Binder design against an acyl-CoA thioester hydrolase

This site on an acyl-CoA thioester hydrolase from Pseudomonadota is mostly beta sheet, with charged side chains lying among nonpolar ones. A binder must cover the greasy patches while giving partners to the charges and backbone groups it shields from water.

Target sequence: MDEPLSLDSFPARVREKLRYCDTDRQGHVNNAVFSEMLEAGRVALFYDSAAPVADEGCAFALVRLELDLMAELFWPGHVDVGTGIVEIGRSSMTLVQLVCKEDGMPVAKARTVIVQLNQAARRSQPFSDAARAALSRHALPRQTQG

Starting binder, 80 residues: MTEEEAIRELERAVAAVAAAEGIEIDPDVYDEAGPSPDFEEGSPNRVVEIVGPFDPDSPEVQAAMREAQERFRAWLEANQ

Here is the predicted structure of the unmutated complex.
């Protein structure tokens, strides 16, 4: 895909309210707050469905966050966070997330790597076919370019 | 050293911390992350954080992660 990302392309979206306590003295939202908003977007993707997407006994853990800050974000207001999966590997997946102001202006993009961990064994675990199928339903539709 | 190589070095350091906490992450997890997304490389406001599946409230883990991430941020600043 080579079109610019827009929020309408994302299978999961949440709205987050900006808090004054999350800003610096000039009203700029701190980078750490973007991590929290991105997490809310991932929670919506993984946990708002009727069925769990992780394999039995497993949980998802964040192992990498790449964040591009495209514009300054100021209190007050809201943002929308879009989340979609762009790759599903053996025991990990890669997500793309987009943070937009209410008018749709993008302010941040993120690439997020998530691993499936077996909690009892305390190790990463490959996705089952069922888990892979469930995750695939949340794919970002970039593959439709042609 | 490329940005990808620097990220992999940081990920290896994080994996070593995870192993010390008794958590085994298949190293292929870091190599099998999908293709580069539609991101602008070298953005002056780019942030990269490597996060581990550790107890985030452990002071020892927090200190080790902070040190590793500070070294990576210094590398990014020097190579942008």

All structures and binding outcomes here are predictions, with no affinity measurements behind them. Each variant is made from the best design so far, the incumbent, and compared with it. Mutations are always in the binder.

1. Q: What is the predicted binding verdict on V51E? A: Indifferent: no real change, so the starting design remains the incumbent. Binder Val51, just past the binder's strand, rests on target Leu62 and Val63. Glutamate gives up the Val63 packing but keeps the backbone hydrogen bond to that residue, which may matter more than the side chain.

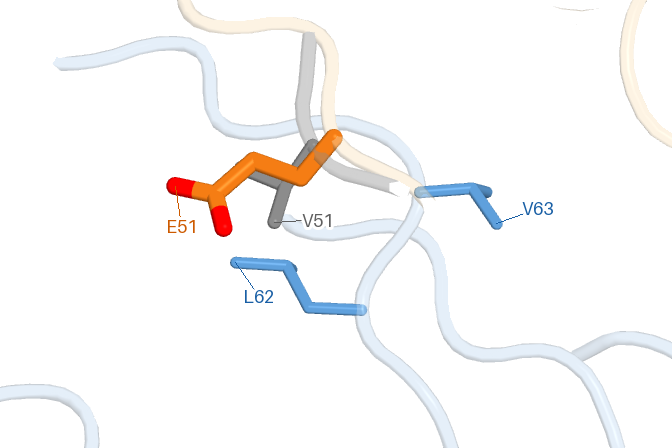
V51E beside target Leu62 and Val63, with the old side chain gray, the new one orange and target residues blue. These views use one predicted model apiece and draw its polar contacts as dashes; the discussion ignores those that don't recur across predictions.

2. Q: Does D38E+F39T+V51F reduce the binder's modelled hold on the target? A: No, the hold is about the same, and the incumbent stays. In the binder's loop, Glu38 loses the backbone hydrogen bond to target Lys109, and Thr39 only grazes target Asp68, where phenylalanine covered Asp68, Lys109, Ala110 and Arg111. Binder Phe51 spreads across target Leu62 through Leu65, perhaps offsetting those losses.

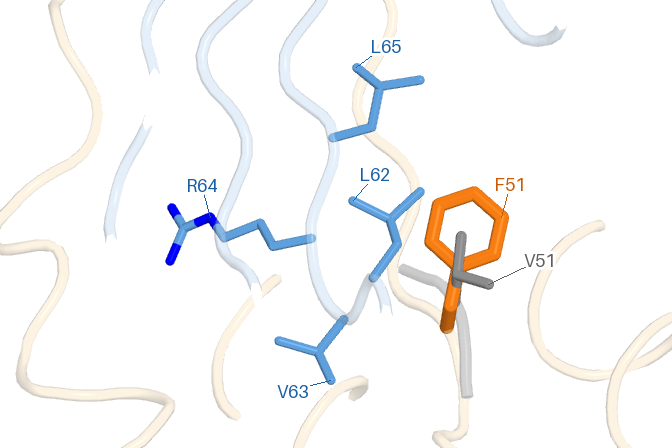
V51F with target Leu62, Val63, Arg64 and Leu65.

3. Q: How would predicted binding shift with A33E+F39I+V51E? A: It would likely weaken, and the variant is dropped. No reliable complex emerges. V51E alone is tolerated, so suspicion falls on the loop mutations: a charge replaces binder Ala33 against nonpolar target Val113, and binder position 39 loses its ring.

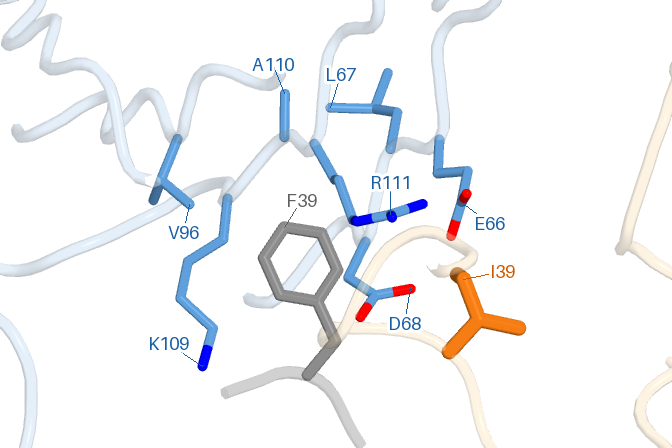
F39I laid onto the earlier design's pose, near target Asp68, Lys109, Ala110 and Arg111.

4. Q: After E49N, does computed binding go down? A: No, it stays level, and the incumbent is retained. Binder strand residue 49 pairs with target Leu65 backbone to backbone, a bond that asparagine supplies just as glutamate does. Its negative charge seems dispensable.

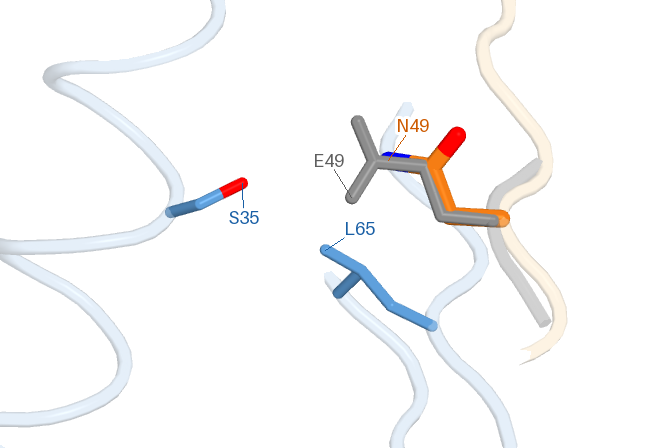
E49N with target Ser35 and Leu65.

5. Q: What is the predicted binding outcome of I7L+Y30R+G52L? A: A reduction, so nothing carries forward. In the incumbent, binder Ile7 in the first helix leans on target Arg64, while binder loop residues Tyr30 and Gly52 touch target Val63 and, faintly, Leu62. The variant's placement is uncertain. A charge beside Val63 or lost glycine flexibility could each be responsible.

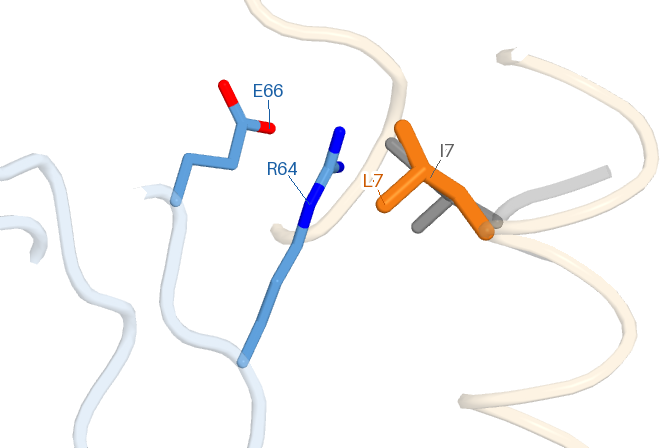
I7L with target Arg64 and Glu66.

6. Q: Is V61I predicted to improve or spoil binding? A: To improve it, and this variant becomes the incumbent. Binder position 61, in the second helix, has no lasting target contact with either side chain. Elsewhere, binder Ile25 gains packing on target Val115, binder Asp26 a salt bridge to target Arg90, and binder Ala33 a backbone hydrogen bond to target Arg111, while binder Ile50 leaves target Arg64. The effect is presumably indirect, perhaps through the binder's own packing.

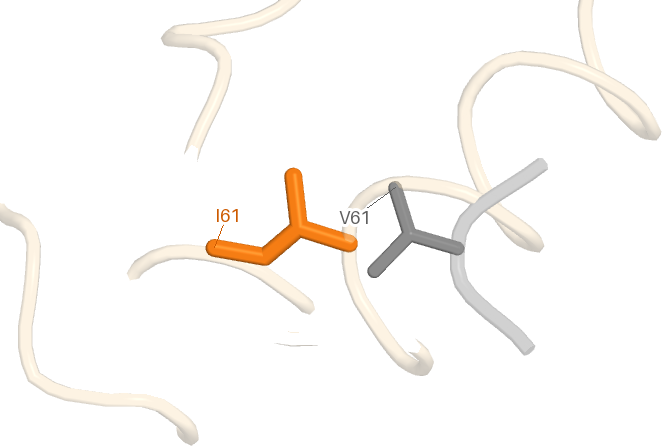
V61I, with no target residue close enough to draw.

7. Q: What is the computed verdict on I7L+D38E+A78E? A: Indifferent: binding hardly changes, and the V61I design stays. Binder Leu7 still lies against target Arg64, binder Glu38 keeps the backbone hydrogen bond to target Lys109, and binder position 78, in the second helix, remains off the interface. The conservative swaps appear to do their predecessors' jobs.

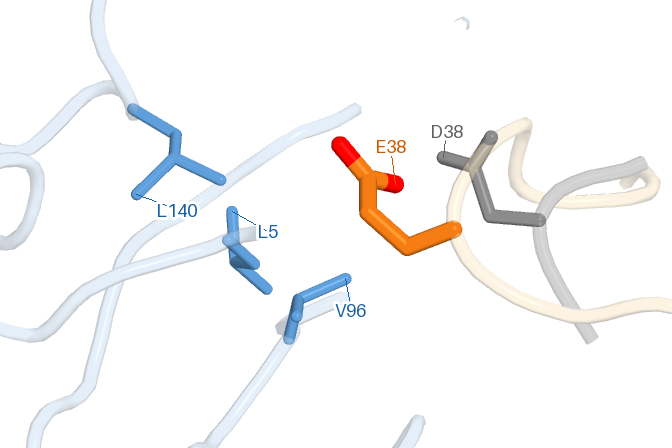
D38E with target Leu5, Val96 and Leu140.

8. Q: Does Y30Q+V47I+E49D loosen the predicted hold? A: Yes, greatly, and the incumbent stands. The model cannot settle on a bound arrangement. Binder Val47 and Glu49 had paired with the backbone of target Leu67 and Leu65, and Glu49 also bonded to target Ser35. Aspartate is shorter and a poor strand former, which may disturb this pairing, though V47I or the loss of the binder's Tyr30 ring could contribute.

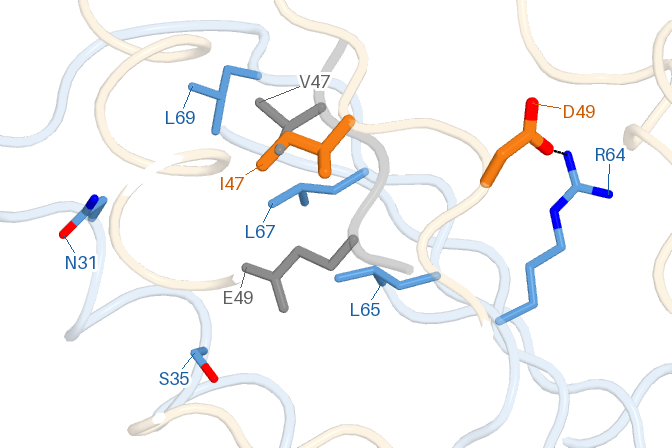
V47I and E49D near target Ser35, Leu65 and Leu67.

9. Q: How would modelled binding shift with I23Y+V29N+S43N? A: It would probably strengthen greatly, making this the new incumbent. All three positions are in binder loops. Tyr23 keeps isoleucine's packing on target Arg122 but releases Leu117, which binder Ile25 takes up. Asn29 trades packing on target Ser92 for a hydrogen bond to Arg90, and Asn43 bonds to target Asp68, where serine had no steady contact. Binder Tyr30 also gains target Val113. Neutral amides plausibly suit these exposed charges, but no single mutation can yet be credited.

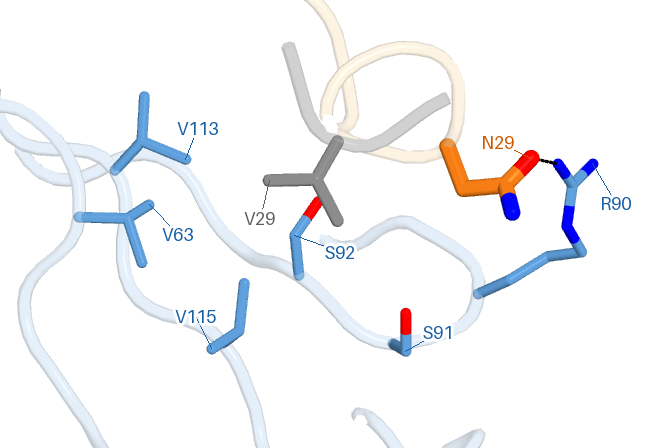
V29N near target Arg90, Ser92, Val113 and Val115.

10. Q: After I7Y+V47M+I50M, does predicted binding go down? A: Yes, steeply, and the variant is discarded. It finds no dependable position on the target. Binder Val47 paired with target Leu67, and binder Ile50 brushed target Val63. Replacing these beta-branched residues with flexible methionines may loosen the strand, while tyrosine at binder position 7 may crowd target Arg64.

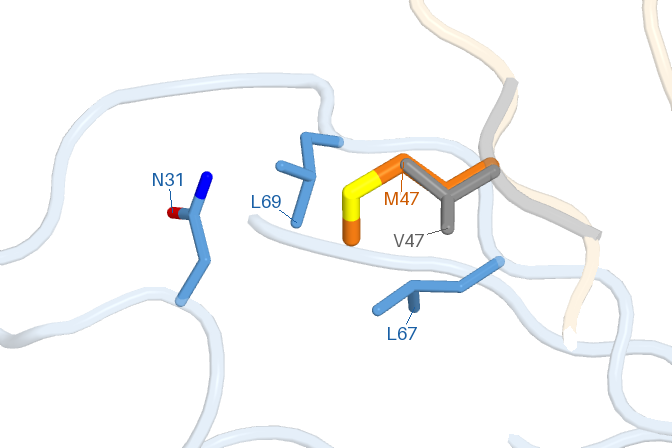
V47M with target Asn31, Leu67 and Leu69.

11. Q: What is the computed outcome of I7L+F39L+I50W? A: A large reduction in binding, so the incumbent stays. Binder Leu7 keeps its contact with target Arg64, but Leu39 misses target Ala110, which phenylalanine reached. Binder Trp50 presses on Arg64, and binder Glu4 loses its salt bridge to that arginine. I7L appears in the neutral variant 7, making the other two likelier causes.

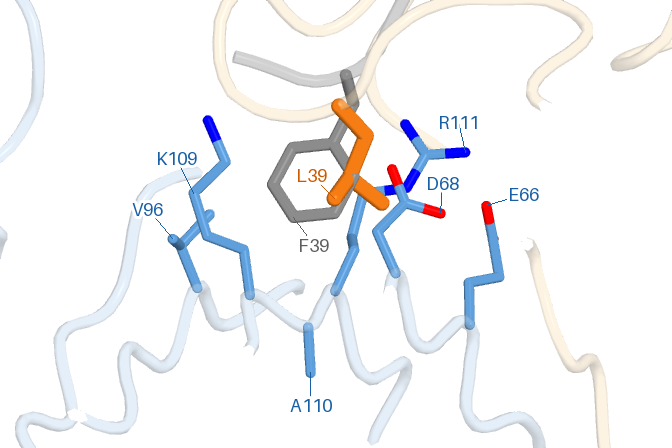
F39L near target Asp68, Lys109, Ala110 and Arg111.

12. Q: Is V48T expected to improve or spoil binding? A: To spoil it badly, and it is rejected. Binder Val48, in the strand, rests against target Glu66; with threonine, no trustworthy complex forms. The side chains are nearly the same shape, so the inference is that this position needs a nonpolar group, whether for the interface or for the binder's fold.

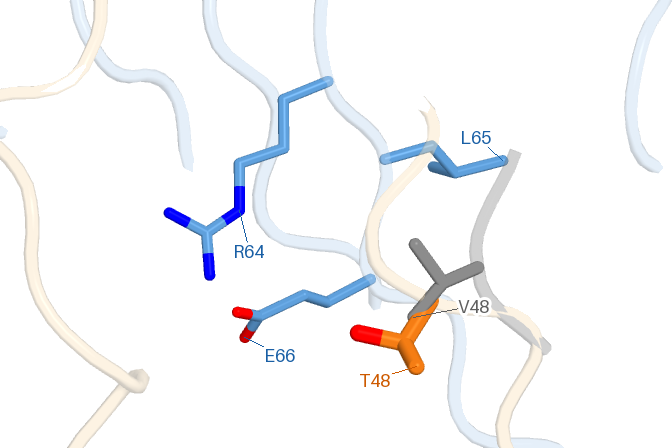
V48T with target Arg64, Leu65 and Glu66.

13. Q: What is the modelled verdict on N43S? A: Unfavorable: weaker binding, so Asn43 stays. This reversal suggests that binder Asn43 supplies part of the gain in variant 9. Serine here also hydrogen bonds to target Asp68, however, so the contacts do not explain the difference.

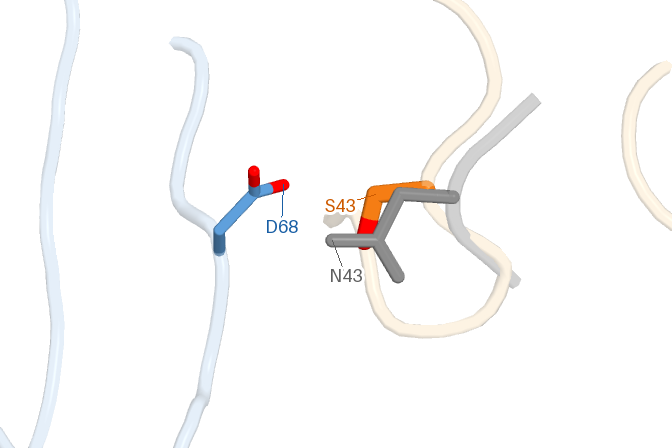
N43S with target Asp68.

14. Q: Does F39L+R46Y+V51L reduce the computed hold? A: Yes, severely, and the incumbent is kept. The docking is too uncertain to show new contacts. Tyrosine cannot reproduce the salt bridge from binder strand residue Arg46 to target Asp68, and F39L removes a ring from the same patch. Both are plausible causes, given that binder position 51 has accepted larger changes.

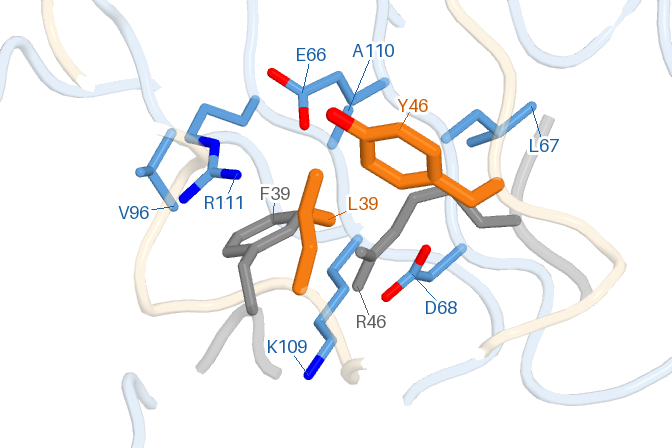
F39L and R46Y laid onto the earlier design's pose, near target Glu66, Asp68, Lys109 and Arg111.

15. Q: How would predicted binding shift with F39Y? A: It would likely weaken sharply, so phenylalanine stays. Binder Tyr39 touches only target Lys109, abandoning Asp68, Ala110 and Arg111, and binder Asp38 loses its backbone bond to Lys109. The added hydroxyl seemingly does not fit where the plain ring sits.

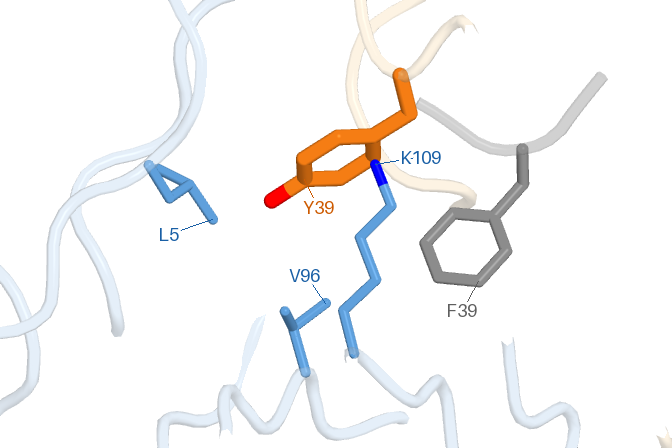
F39Y near target Leu5, Val96 and Lys109, with the old binder laid onto the new pose.

16. Q: After F39H, does modelled binding go down? A: Yes, a long way, and the incumbent holds. Binder His39 only skims target Asp68, and binder Asn43 loses its bond to that residue. A smaller, polar ring seems a poor cover for target Ala110 and the hydrocarbon stems of Lys109 and Arg111. Threonine's tolerance in variant 2 may reflect its accompanying mutations or the earlier background.

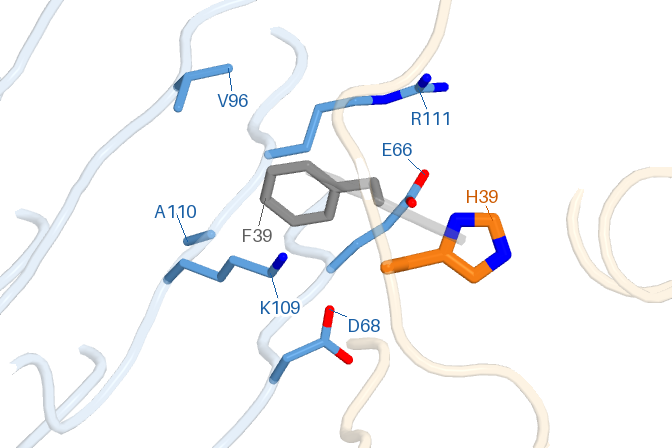
F39H near target Asp68, Lys109, Ala110 and Arg111.

17. Q: What is the predicted outcome of D31S+I50V+V51K? A: A large reduction in binding, and none is kept. Binder loop residue Ser31 escapes aspartate's like-charge approach to target Glu87 and bonds to Thr94, but stops packing on Glu87 and Gly89. Binder Val50 remains marginal, Lys51 gives up packing on target Val63, and binder Glu4 loses its bridge to target Arg64. These losses may outweigh the charge relief, but cannot be ranked.

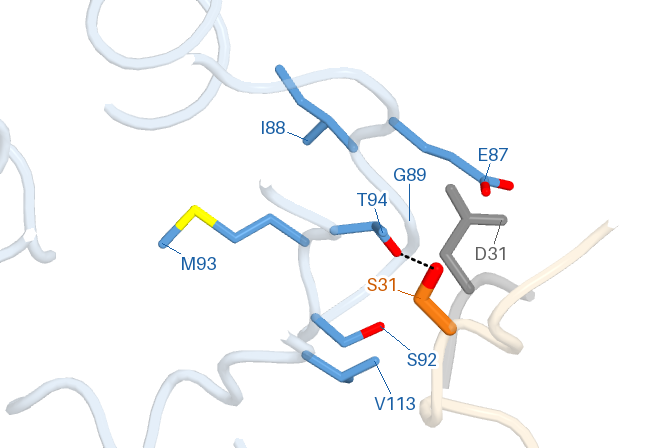
D31S near target Glu87, Gly89, Ser92 and Thr94.

18. Q: Is I50W predicted to improve or spoil binding? A: To spoil it, so the incumbent remains. Binder Ile50 hardly reaches target Val63, whereas tryptophan lies on target Arg64, and binder Glu4 again loses its salt bridge there. The bulky ring may displace that arginine. The decline is smaller than in variant 11, suggesting that the other mutations there add a cost.

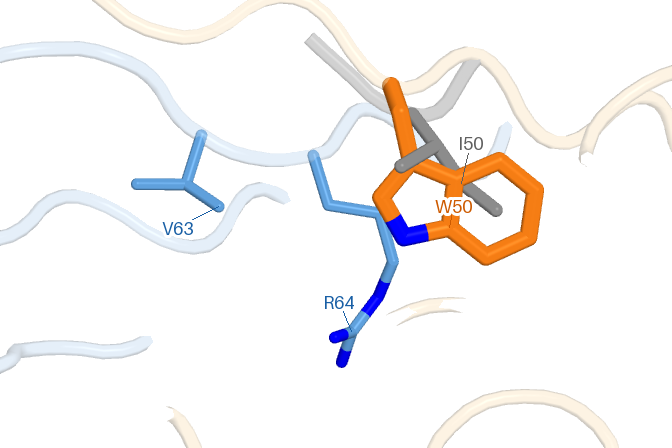
I50W with target Val63 and Arg64.

19. Q: What is the computed verdict on R46V+V48E+E49L? A: Unfavorable: much weaker binding, and the variant is set aside. No convincing complex is found. Binder Val46 cannot form a salt bridge to target Asp68, Glu48 would put a negative charge against target Glu66, and Leu49 changes the side chain beside target Leu65. The first two look the most costly, though they are not separated.

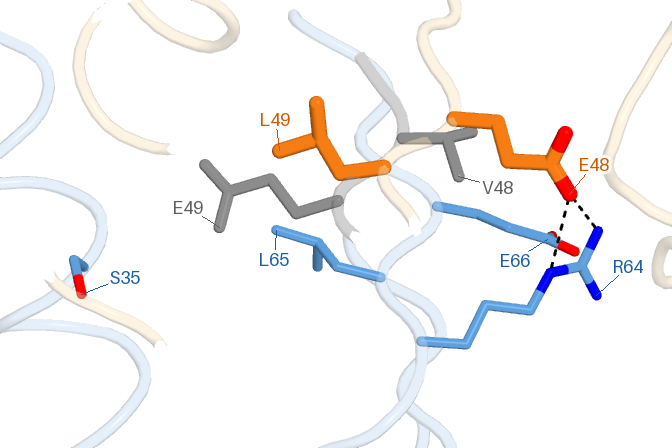
E49L and V48E with target Ser35, Arg64, Leu65 and Glu66.

The overall best is variant 9, carrying I23Y+V29N+S43N+V61I. It has a confidently modelled interface and is predicted to bind far better than the start.

Final sequence: MTEEEAIRELERAVAAVAAAEGYEIDPDNYDEAGPSPDFEEGNPNRVVEIVGPFDPDSPEIQAAMREAQERFRAWLEANQ

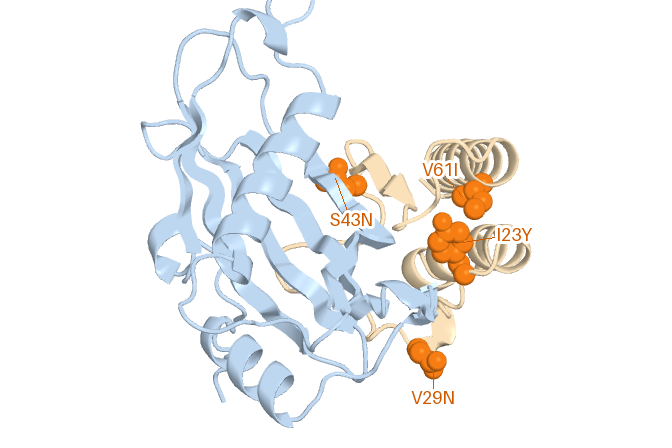
The final complex, target pale blue and binder pale orange, with side chains that differ from the start as orange spheres.

The predictions favor a binder that extends the target's sheet, with binder Val47, Glu49 and Val51 pairing by backbone with target Leu67, Leu65 and Val63. Positions 49 and 51 allow some side-chain variation, whereas position 48 appears to need a nonpolar residue such as valine. Binder Phe39 is favored across target Asp68, Lys109, Ala110 and Arg111, with Asn43 and Arg46 serving Asp68.

Less directly tested, the favored design also has binder Tyr30 on target Val63, Val113 and Val115, binder Asn29 at target Arg90, and binder Tyr23 and Glu24 along target Arg122 through Ser124. Binder Ile7 and acidic neighbors in its helix meet target Arg64, and isoleucine is preferred at binder position 61, away from the interface.

The predictions disfavor tyrosine or histidine at binder position 39, threonine at 48, tryptophan at 50 and a return to serine at 43. Every variant that changes several of the binder's strand residues at once is also predicted to bind much more weakly.